Mutating a minibinder against a Pasteurellaceae BNR/Asp-box repeat protein

The target is a BNR/Asp-box repeat protein from Pasteurellaceae, possibly a single domain of it.

Target sequence: MRSIESNKKDFGIYWTESFSIDDYVYGNIKIRIGDRLYPENNDSYDNYTLGTVFFNLKDSFINKYYYGYCTNEDFGESEFNATKWHNGELSNVFLIDTTELGGYENINTLYLCMAYSGDFERLFYSVDNGESFNEIRYPKGTVQGVVSRLPTY

Starting binder sequence: GLSIKEILRILAPIRQDLLDRQQDEVDQIDADFKSKAISADEFFEHRNDSARRYGGPAREVMKAIPYYLKLLQ

Here is the predicted structure of the unmutated complex.
């Protein structure tokens, strides 16, 4: 098992390199948020396309901003709410693309949204298919630093 | 009959095509959300539906691959 972790090990990405076919490398992936690993309930033989998943995660910090297109201004201490996000009432919040991670049969889709407030990264995450979001705060550079260190496949 | 290696080469493109279709659909869903063509509830519903439509079948193809890889050991 390979991993990249934050300094406090309260955020991290853990994966296997299960097999390769042609140019695609497949493996299981877990993301640690606080003291839990996501997606929950995925089987040990759920093998994701490592190149695609890692590219989508990295690209989210560069090119894939949704509503409140990221600027040099912080989201700050504003309240995150999915309805406000859609209504354009929030700025400088972006989606971290987790497209393959969950969302079929008994596996909920993991949703991640990110914002900045001074020296903090505010990570908003849903483990109930977008019905509700939790928040965890990290020192600035924690989530971005882990994601930026993911290998290319 | 087909060798195990040939079976894996048949399954991988099928799986990848399903995942490529999921990504294409998600990209359109994301664009629709950004342009406000769909609500936040529709955004999550459509993304969840796309995962079930394409990710589920891709996962079923994927369950077969580890089985055949073990037979190569």
């Amino acid at each position: 098992m390979r991993s990249i972790e934050s300094n406090k090990k309260d955020f991290g990405i853990y994966w296997t390199e299960s097999f390769s076919i042609d140019d695609y490398v497949y493996g299981n992936i877990k993301i640690r948020i606080g003291d839990r690993l996501y997606p929950e309930n995925n089987d040990s033989y759920d093998n994701y396309t490592l190149g695609t998943v890692f590219f989508n995660l990295k690209d989210s910090f560069i090119n894939k901003y949704y509503y409140g297109y990221c600027t040099n201004e912080d989201f700050g201490e504003s309240e995150f709410n999915a309805t406000k996000w859609h209504n354009g009432e929030l700025s400088n919040v972006f989606l971290i693309d987790t497209t393959e991670l969950g969302g079929y049969e008994n596996i909920n889709t993991l949703y991640l949204c990110m914002a900045y407030s001074g020296d903090f990264e505010r990570l908003f995450y849903s483990v109930d298919n977008g019905e509700s979001f939790n928040e965890i705060r990290y020192p600035k550079g924690t989530v971005q630093g882990v994601v930026s260190r993911l290998p290319t496949y | 009959g087909l060798s195990i290696k040939e079976i894996l080469r048949i399954l991988a493109p099928i799986r990848q095509d399903l995942l490529d279709r999921q990504q294409d659909e998600v990209d359109q869903i994301d664009a629709d959300f950004k342009s406000k063509a769909i609500s936040a509830d529709e955004f999550f519903e459509h993304r969840n539906d796309s995962a079930r439509r394409y990710g589920g079948p891709a996962r079923e193809v994927m369950k077969a691959i580890p089985y055949y890889l073990k037979l190569l050991q």

All structures here are predictions, and each verdict on whether a mutation strengthens, weakens or maintains binding comes from computation rather than measurement.

(1) The first mutant combines A12M in helix 1 of the binder with R47Y and I65Y in helix 2, and computed binding goes down sharply. In the parent sequence, A12 rests against target I21 and I65 against target F19, while R47 forms a salt bridge with target D97 and lies along target Y111. The mutations add bulk at positions 12 and 65 and remove the charge at 47. The mutant cannot be placed reliably on the target, so the loss cannot be traced to any one of them.

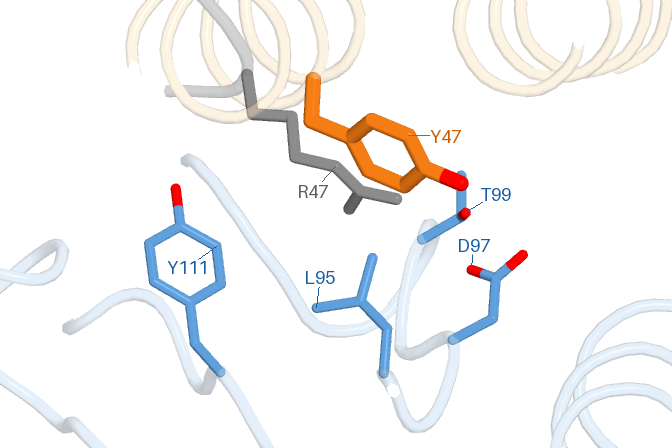
R47Y near target L95, D97, T99 and Y111, with the old side chain in gray, the new one in orange and the target's residues in blue. Only one of the repeated predictions is pictured each time, with dashes for its possible hydrogen bonds; the description keeps to bonds found in a majority of the models.

(2) With F33L in helix 1 and F43Y in helix 2, computed binding goes down steeply. Binder F33 normally sits against W85 and H86 on a target helix, whereas F43 only grazes target L95. Leucine lacks the flat face that suits aromatic neighbors, and tyrosine adds a hydroxyl that needs a polar partner or water. Either could be costly, but no dependable model of the complex emerges to distinguish them.

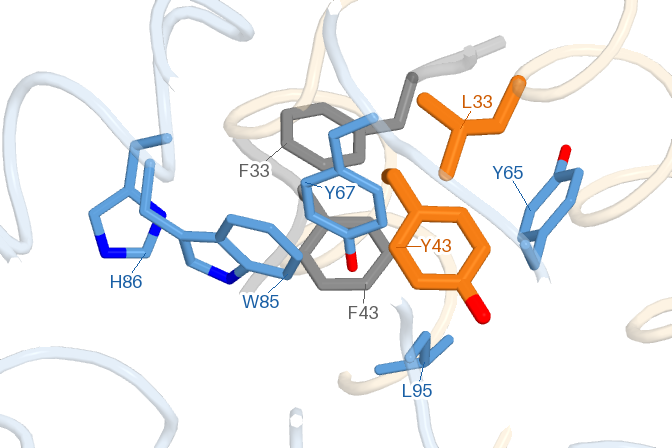
F33L and F43Y, shown with target Y65, Y67, W85, H86 and L95.

(3) Pairing D27Q in helix 1 with I65W in helix 2 makes computed binding go down by a wide margin. Binder D27 only brushes target K64, and the glutamine finds no lasting partner. The tryptophan meets target F19, as the isoleucine does. Elsewhere, binder R9 gains a salt bridge to target D22 and binder R59 reaches target Y45, but binder Q16 loses its hydrogen bond to target Y26. The large indole may shift how the helices sit, although these contacts hardly account for so large a fall.

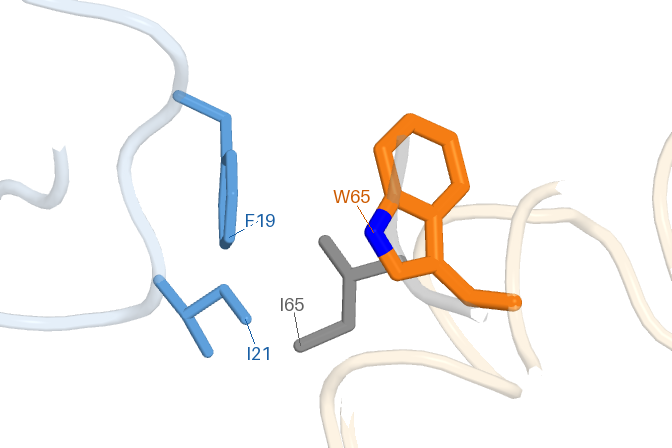
I65W beside target F19 and I21.

(4) Computed binding goes down for A40V, a single mutation early in helix 2. The alanine touches target A82, and the valine extends this contact to target H86. Binder R9 also pairs with target D22, binder Q23 hydrogen-bonds to target D97, and binder D30 no longer crowds the like charge of that same D97. All of this looks favorable, so the contacts leave the result unexplained. The parent sequence is kept.

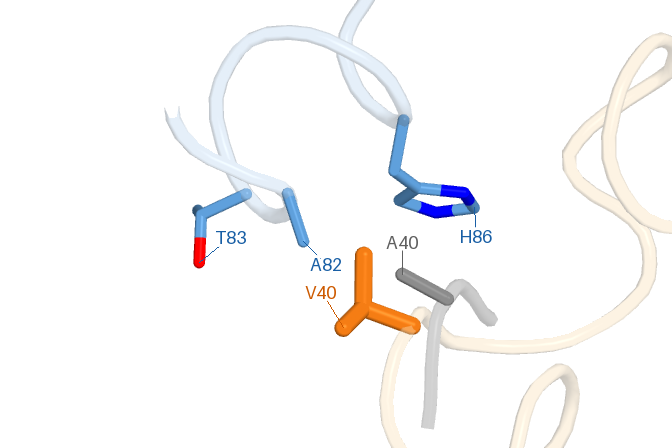
A40V with target A82, T83 and H86.

(5) The next mutant carries S39E in the loop between the helices, with R52M and E60K in helix 2. Computed binding goes down a long way. In the parent sequence, S39 skims target H86, R52 makes a backbone-to-backbone hydrogen bond with target G103, and E60 lies near the like-charged target E105. A lysine at 60 might be expected to relieve that repulsion, and a backbone bond need not depend on its side chain. However, all three mutations alter charge, and without a trustworthy bound structure their effects cannot be separated.

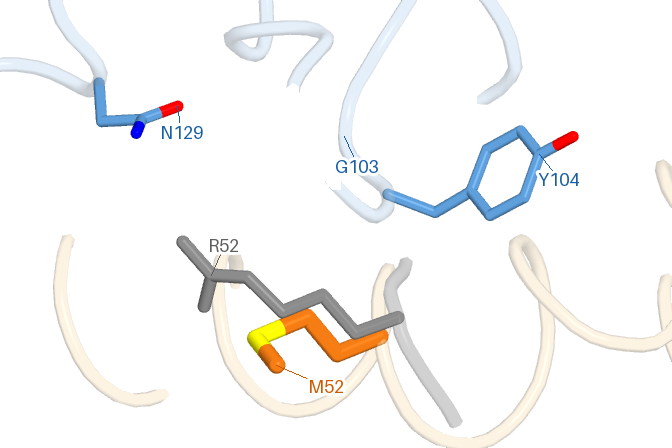
R52M next to target G103, Y104 and N129.

(6) A40I, A51L and R59E all fall in helix 2, and together they send computed binding far down. The binder's alanines sit close against target A82 and G103, respectively, and its R59 lies on target Y104. Larger side chains may not fit where the surfaces approach so closely, and glutamate brings negative charge toward an acidic region of the target. Both explanations are tentative, since the mutant's position on the target is uncertain.

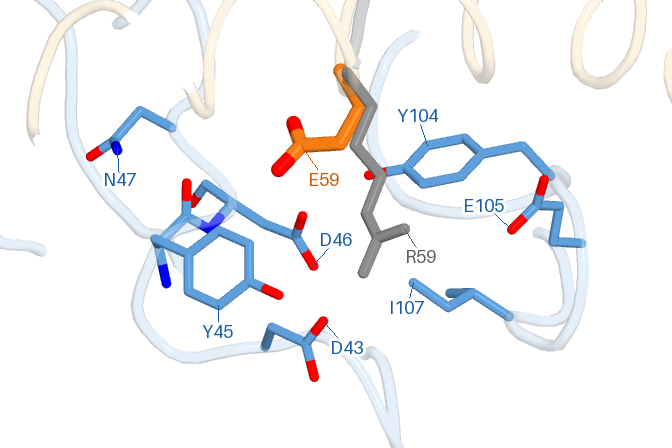
R59E, overlaid on the parent's pose, among target D43, Y45, D46, N47, Y104, E105 and I107.

(7) For Q16K alone, in helix 1, computed binding goes down heavily. The glutamine lies against target Y24 and hydrogen-bonds to target Y26, both on strands. Lysine replaces a neutral amide, which can donate and accept hydrogen bonds, with a longer, charged donor. No reliable complex is predicted, but the single mutation suggests that glutamine suits these tyrosines better.

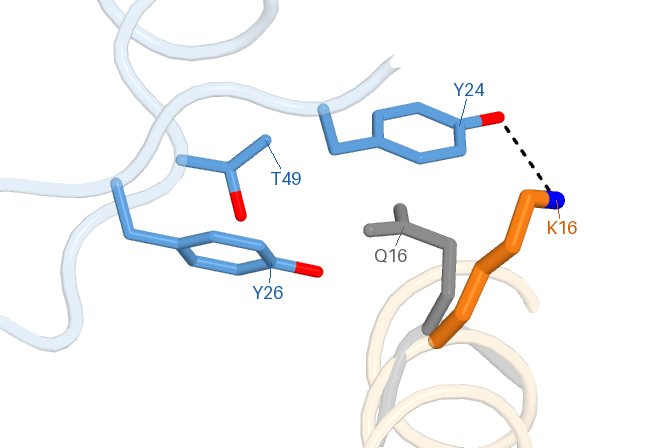
Q16K near target Y24, Y26 and T49.

(8) With R15S, also in helix 1, computed binding goes up. The arginine lies on target Y26 and hydrogen-bonds to target T49 and the backbone of target N47, whereas the serine makes no persistent contact. Binder R59 now meets target Y48 and forms a salt bridge with target E100, and binder P66 reaches target F19. Near target D97, both the repulsion from binder D30 and the salt bridge from binder R47 disappear. A plausible reading is that the two arginines at 15 and 59 compete for one region, and that in this sequence the trade favors R59. The mutant becomes the parent sequence.

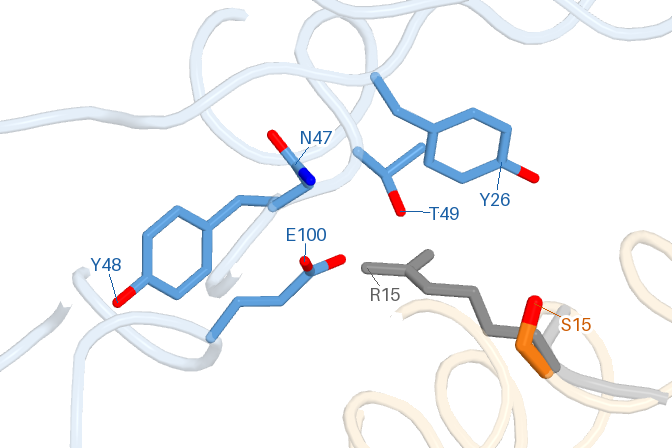
R15S with target Y26, N47, Y48, T49 and E100.

(9) When Q16K in helix 1 is combined with R59Q in helix 2, computed binding goes down. The lysine stays against target Y24 and touches target T49, but the hydrogen bond to target Y26 is gone. Glutamine at 59 contacts target Y45 and Y104, giving up the arginine's contact with target Y48 and its salt bridge and hydrogen bond to target E100. Binder M62 and I65 also lose packing on the target's strands. The lost charge pair may matter, but Q16K is harmful alone in the starting sequence, so R59Q cannot be singled out.

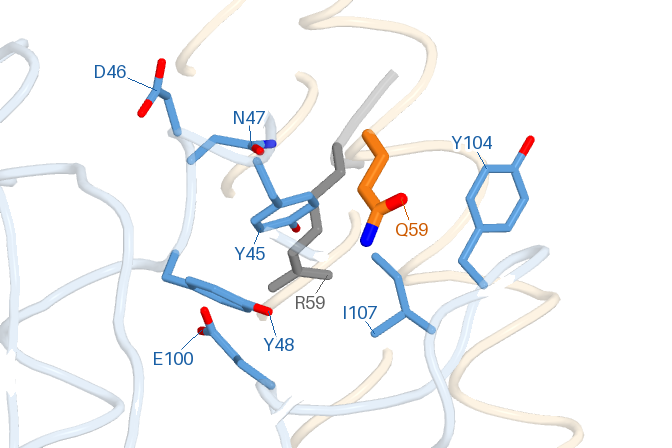
R59Q among target Y45, D46, N47, Y48, E100, Y104 and I107.

(10) R47Y in helix 2 is now made on its own, and computed binding goes down sharply. The tyrosine keeps the arginine's contact with target Y111, adds one with target T109 and hydrogen-bonds to target T99. Meanwhile, binder A40 and F44 both leave target A82, with A40 moving to target H86. The salt bridge from position 47 is already absent in the parent sequence, so its loss is not the cause. More likely, the rigid ring displaces this end of helix 2, which could also contribute to the result for mutant 1.

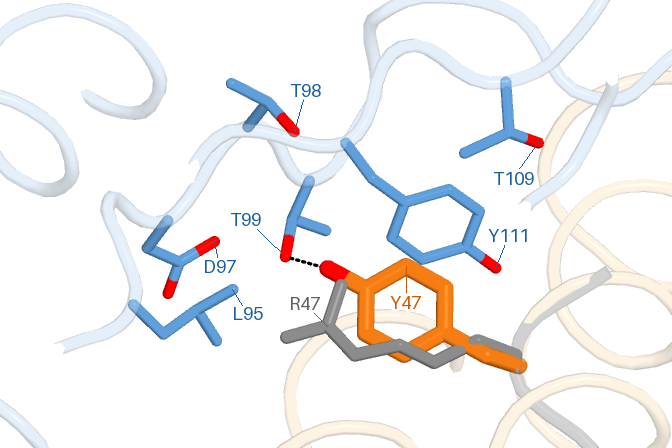
R47Y surrounded by target L95, D97, T98, T99, T109 and Y111.

(11) Computed binding goes up when A40V is joined by P66L, toward the other end of helix 2. Valine again extends the alanine's contact with target A82 to target H86, and leucine takes over from proline against target F19. Binder K36 gains contact with target H86, binder Q23 hydrogen-bonds to target D97, and binder A12 shifts from target I21 to Y24. Leucine restores a backbone hydrogen-bond donor to the helix and offers a flexible nonpolar side chain to the ring. Since A40V alone is unfavorable in mutant 4, P66L is a tempting explanation, but the parent sequences differ and it is never tested alone. Both mutations are carried forward.

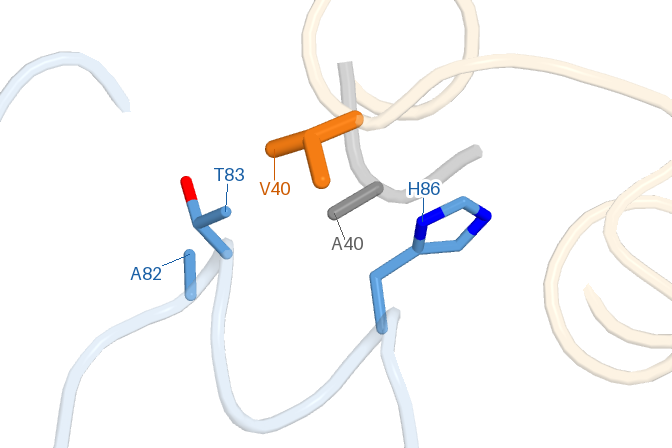
A40V alongside target A82, T83 and H86.

(12) F33Y in helix 1 and A51G in helix 2 together make computed binding go down. The tyrosine hydrogen-bonds to the backbone of target H86 and still lies against that residue, but loses the phenylalanine's contacts with target Y67 and W85. The glycine only grazes target G102, G103 and Y104, where alanine rests firmly on G103. Binder K36 also leaves target H86, and binder I65 leaves target Y26. One new hydrogen bond apparently cannot repay the lost packing, and glycine may loosen the helix as well.

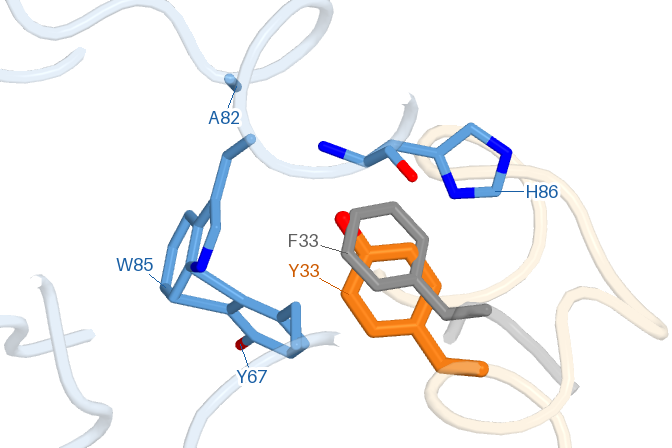
F33Y with target Y67, A82, W85 and H86.

(13) This mutant has R9K in helix 1, K36A in the connecting loop and F44Y in helix 2. Computed binding goes down greatly. Lysine at 9 preserves the salt bridge to target D22 but not the packing on target I21 and D22. Alanine at 36 loses the lysine's hold on target H86 and N87. Binder F44 occupies a largely nonpolar pocket formed by target A82, Y111, G130 and F133; the tyrosine keeps only Y111 of these and touches H86 instead. Its hydroxyl may be unwelcome in the pocket, though each mutation gives something up.

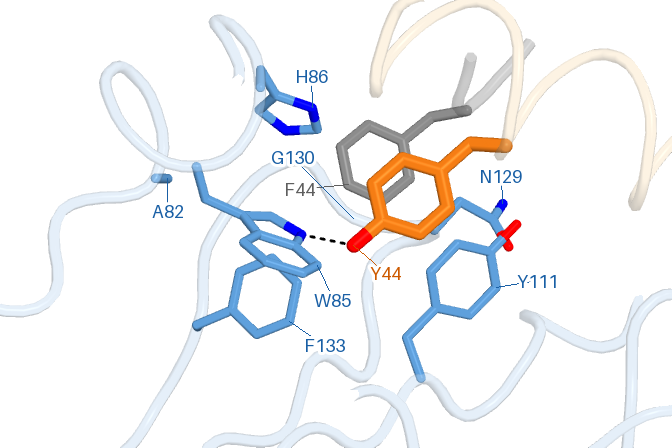
F44Y amid target A82, W85, H86, Y111, N129, G130 and F133.

(14) The lone loop mutation I38F drives computed binding far down. Both residues hydrogen-bond to target H86 through their backbone. Elsewhere, binder A12 regains target I21 and binder D27 approaches the like-charged target D97. These modest shifts explain little. The isoleucine may instead support the binder's own turn between the helices in a way that the larger ring cannot.

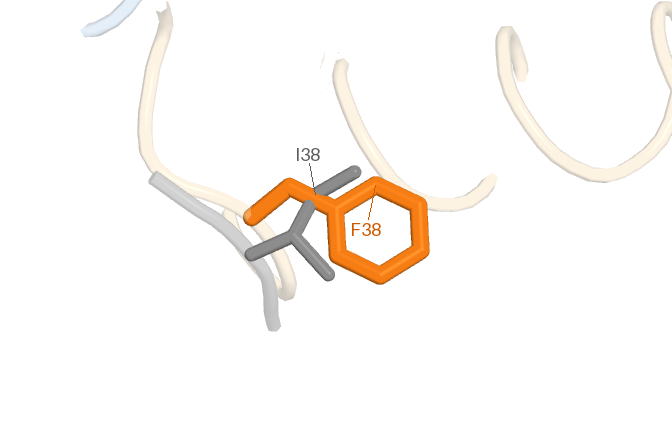
I38F, with no target residue near enough to be drawn.

(15) With L8A in helix 1 and S39V in the loop, computed binding goes down. Leucine at 8 packs against target I21, which alanine scarcely reaches. Valine at 39 makes fuller contact with target H86 than serine does, but binder K36 loses its packing and hydrogen bond at target N87, and binder A12 moves from target Y24 to I21. Reduced nonpolar cover and a disturbed loop are both possible causes.

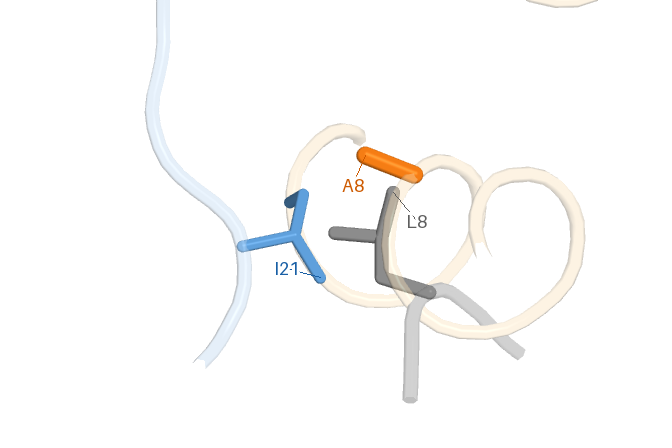
L8A opposite target I21.

(16) S3T near the N-terminus, K34F in helix 1 and I65M in helix 2 are introduced together, and computed binding goes up. Neither residue at position 3 holds a contact with the target. At 34, a lysine against target Y67 gives way to a phenylalanine against target W85, while methionine at 65 keeps the isoleucine's contacts with target F19 and Y26. Binder F33 adds a backbone hydrogen bond to target H86, and binder A12 regains target I21. Aromatic packing on the tryptophan and a pliable methionine between rings could each help, but neither is isolated. All three mutations enter the parent sequence.

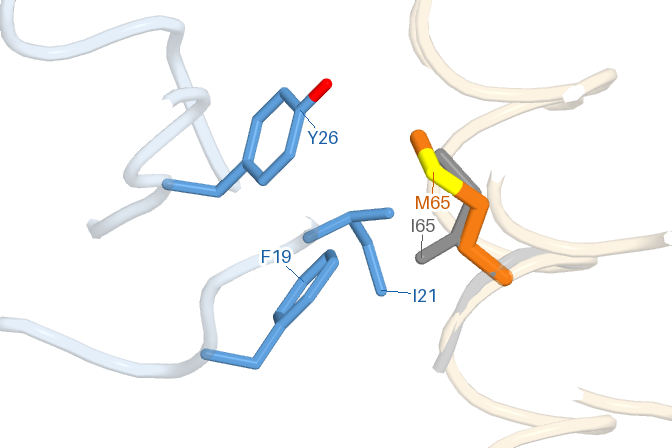
I65M with target F19, I21 and Y26.

(17) S15R restores the original residue in helix 1, and computed binding stays about level. Where serine has no regular partner, arginine hydrogen-bonds to target T49 and the backbone of target N47, and forms a salt bridge with target E100. Binder R59 loses its own bridge to that glutamate and its contact with target Y48. This supports the idea that the arginines compete, while showing that the advantage of serine depends on the surrounding sequence. The parent sequence keeps S15.

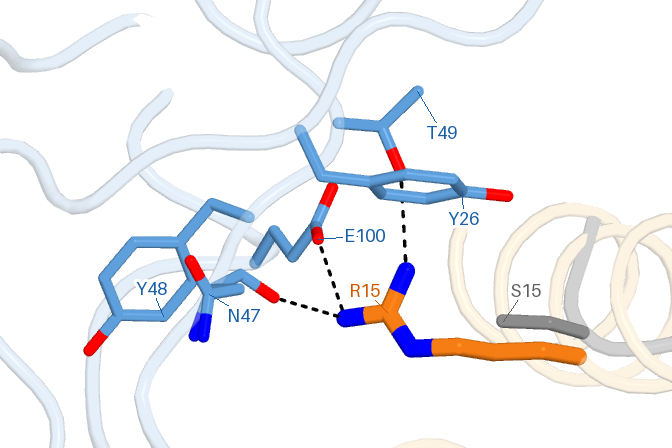
S15R near target Y26, N47, Y48, T49 and E100.

The best design is mutant 16, which carries S3T, R15S, K34F, A40V, I65M and P66L. Its computed binding is far above that of the starting binder, and its interface is predicted with confidence.

Final binder sequence: GLTIKEILRILAPISQDLLDRQQDEVDQIDADFFSKAISVDEFFEHRNDSARRYGGPAREVMKAMLYYLKLLQ

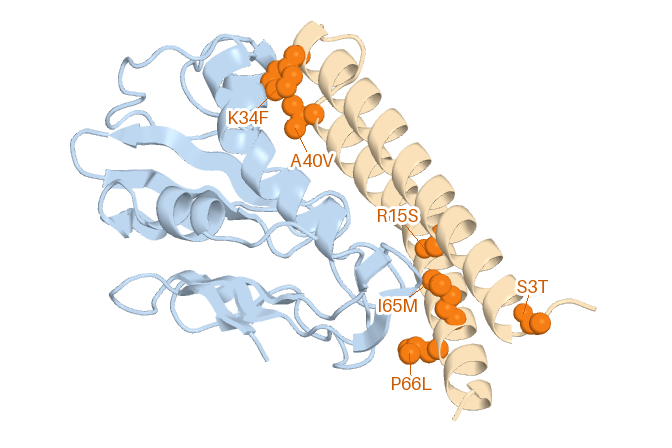
The whole final complex, with the target in pale blue, the binder in pale orange and the side chains that differ from the start as orange spheres.

The predictions favor a binder with nonpolar packing at both ends of the interface. At one end, target F19, I21, Y24 and Y26 are covered by binder L8, A12, M62, M65, L66 and L69, with a neutral glutamine at 16 and a positive charge at 9 facing target D22. At the other, phenylalanines at binder positions 33 and 34 meet target W85, and binder F44 fills the pocket at target A82, Y111, G130 and F133. Binder K36, the backbone of I38 and a small nonpolar residue at 40 gather around target H86.

Between these patches, the favored designs are more polar. Target E100 takes one arginine, from binder position 59 in the best design, and a second at 15 brings no predicted gain. The binder keeps arginine at 47 against target Y111 and alanine at 51 against target G103. Binder Q22, Q23 and N48 supply hydrogen bonds to target T99, N56, D97, T109, Y111 and N129, although no mutant tests these three positions.

The clearest things to avoid are lysine at binder position 16, tyrosine at 47 and phenylalanine at 38, each of which greatly lowers computed binding on its own. Evidence from combined mutations also cautions against large aromatics at 65, tyrosine at 33 or 44, shortening L8 or K36, and removing the positive charge at 59. Added contacts alone are a poor guide: the predictions favor side chains that fit while leaving their neighbors' packing intact.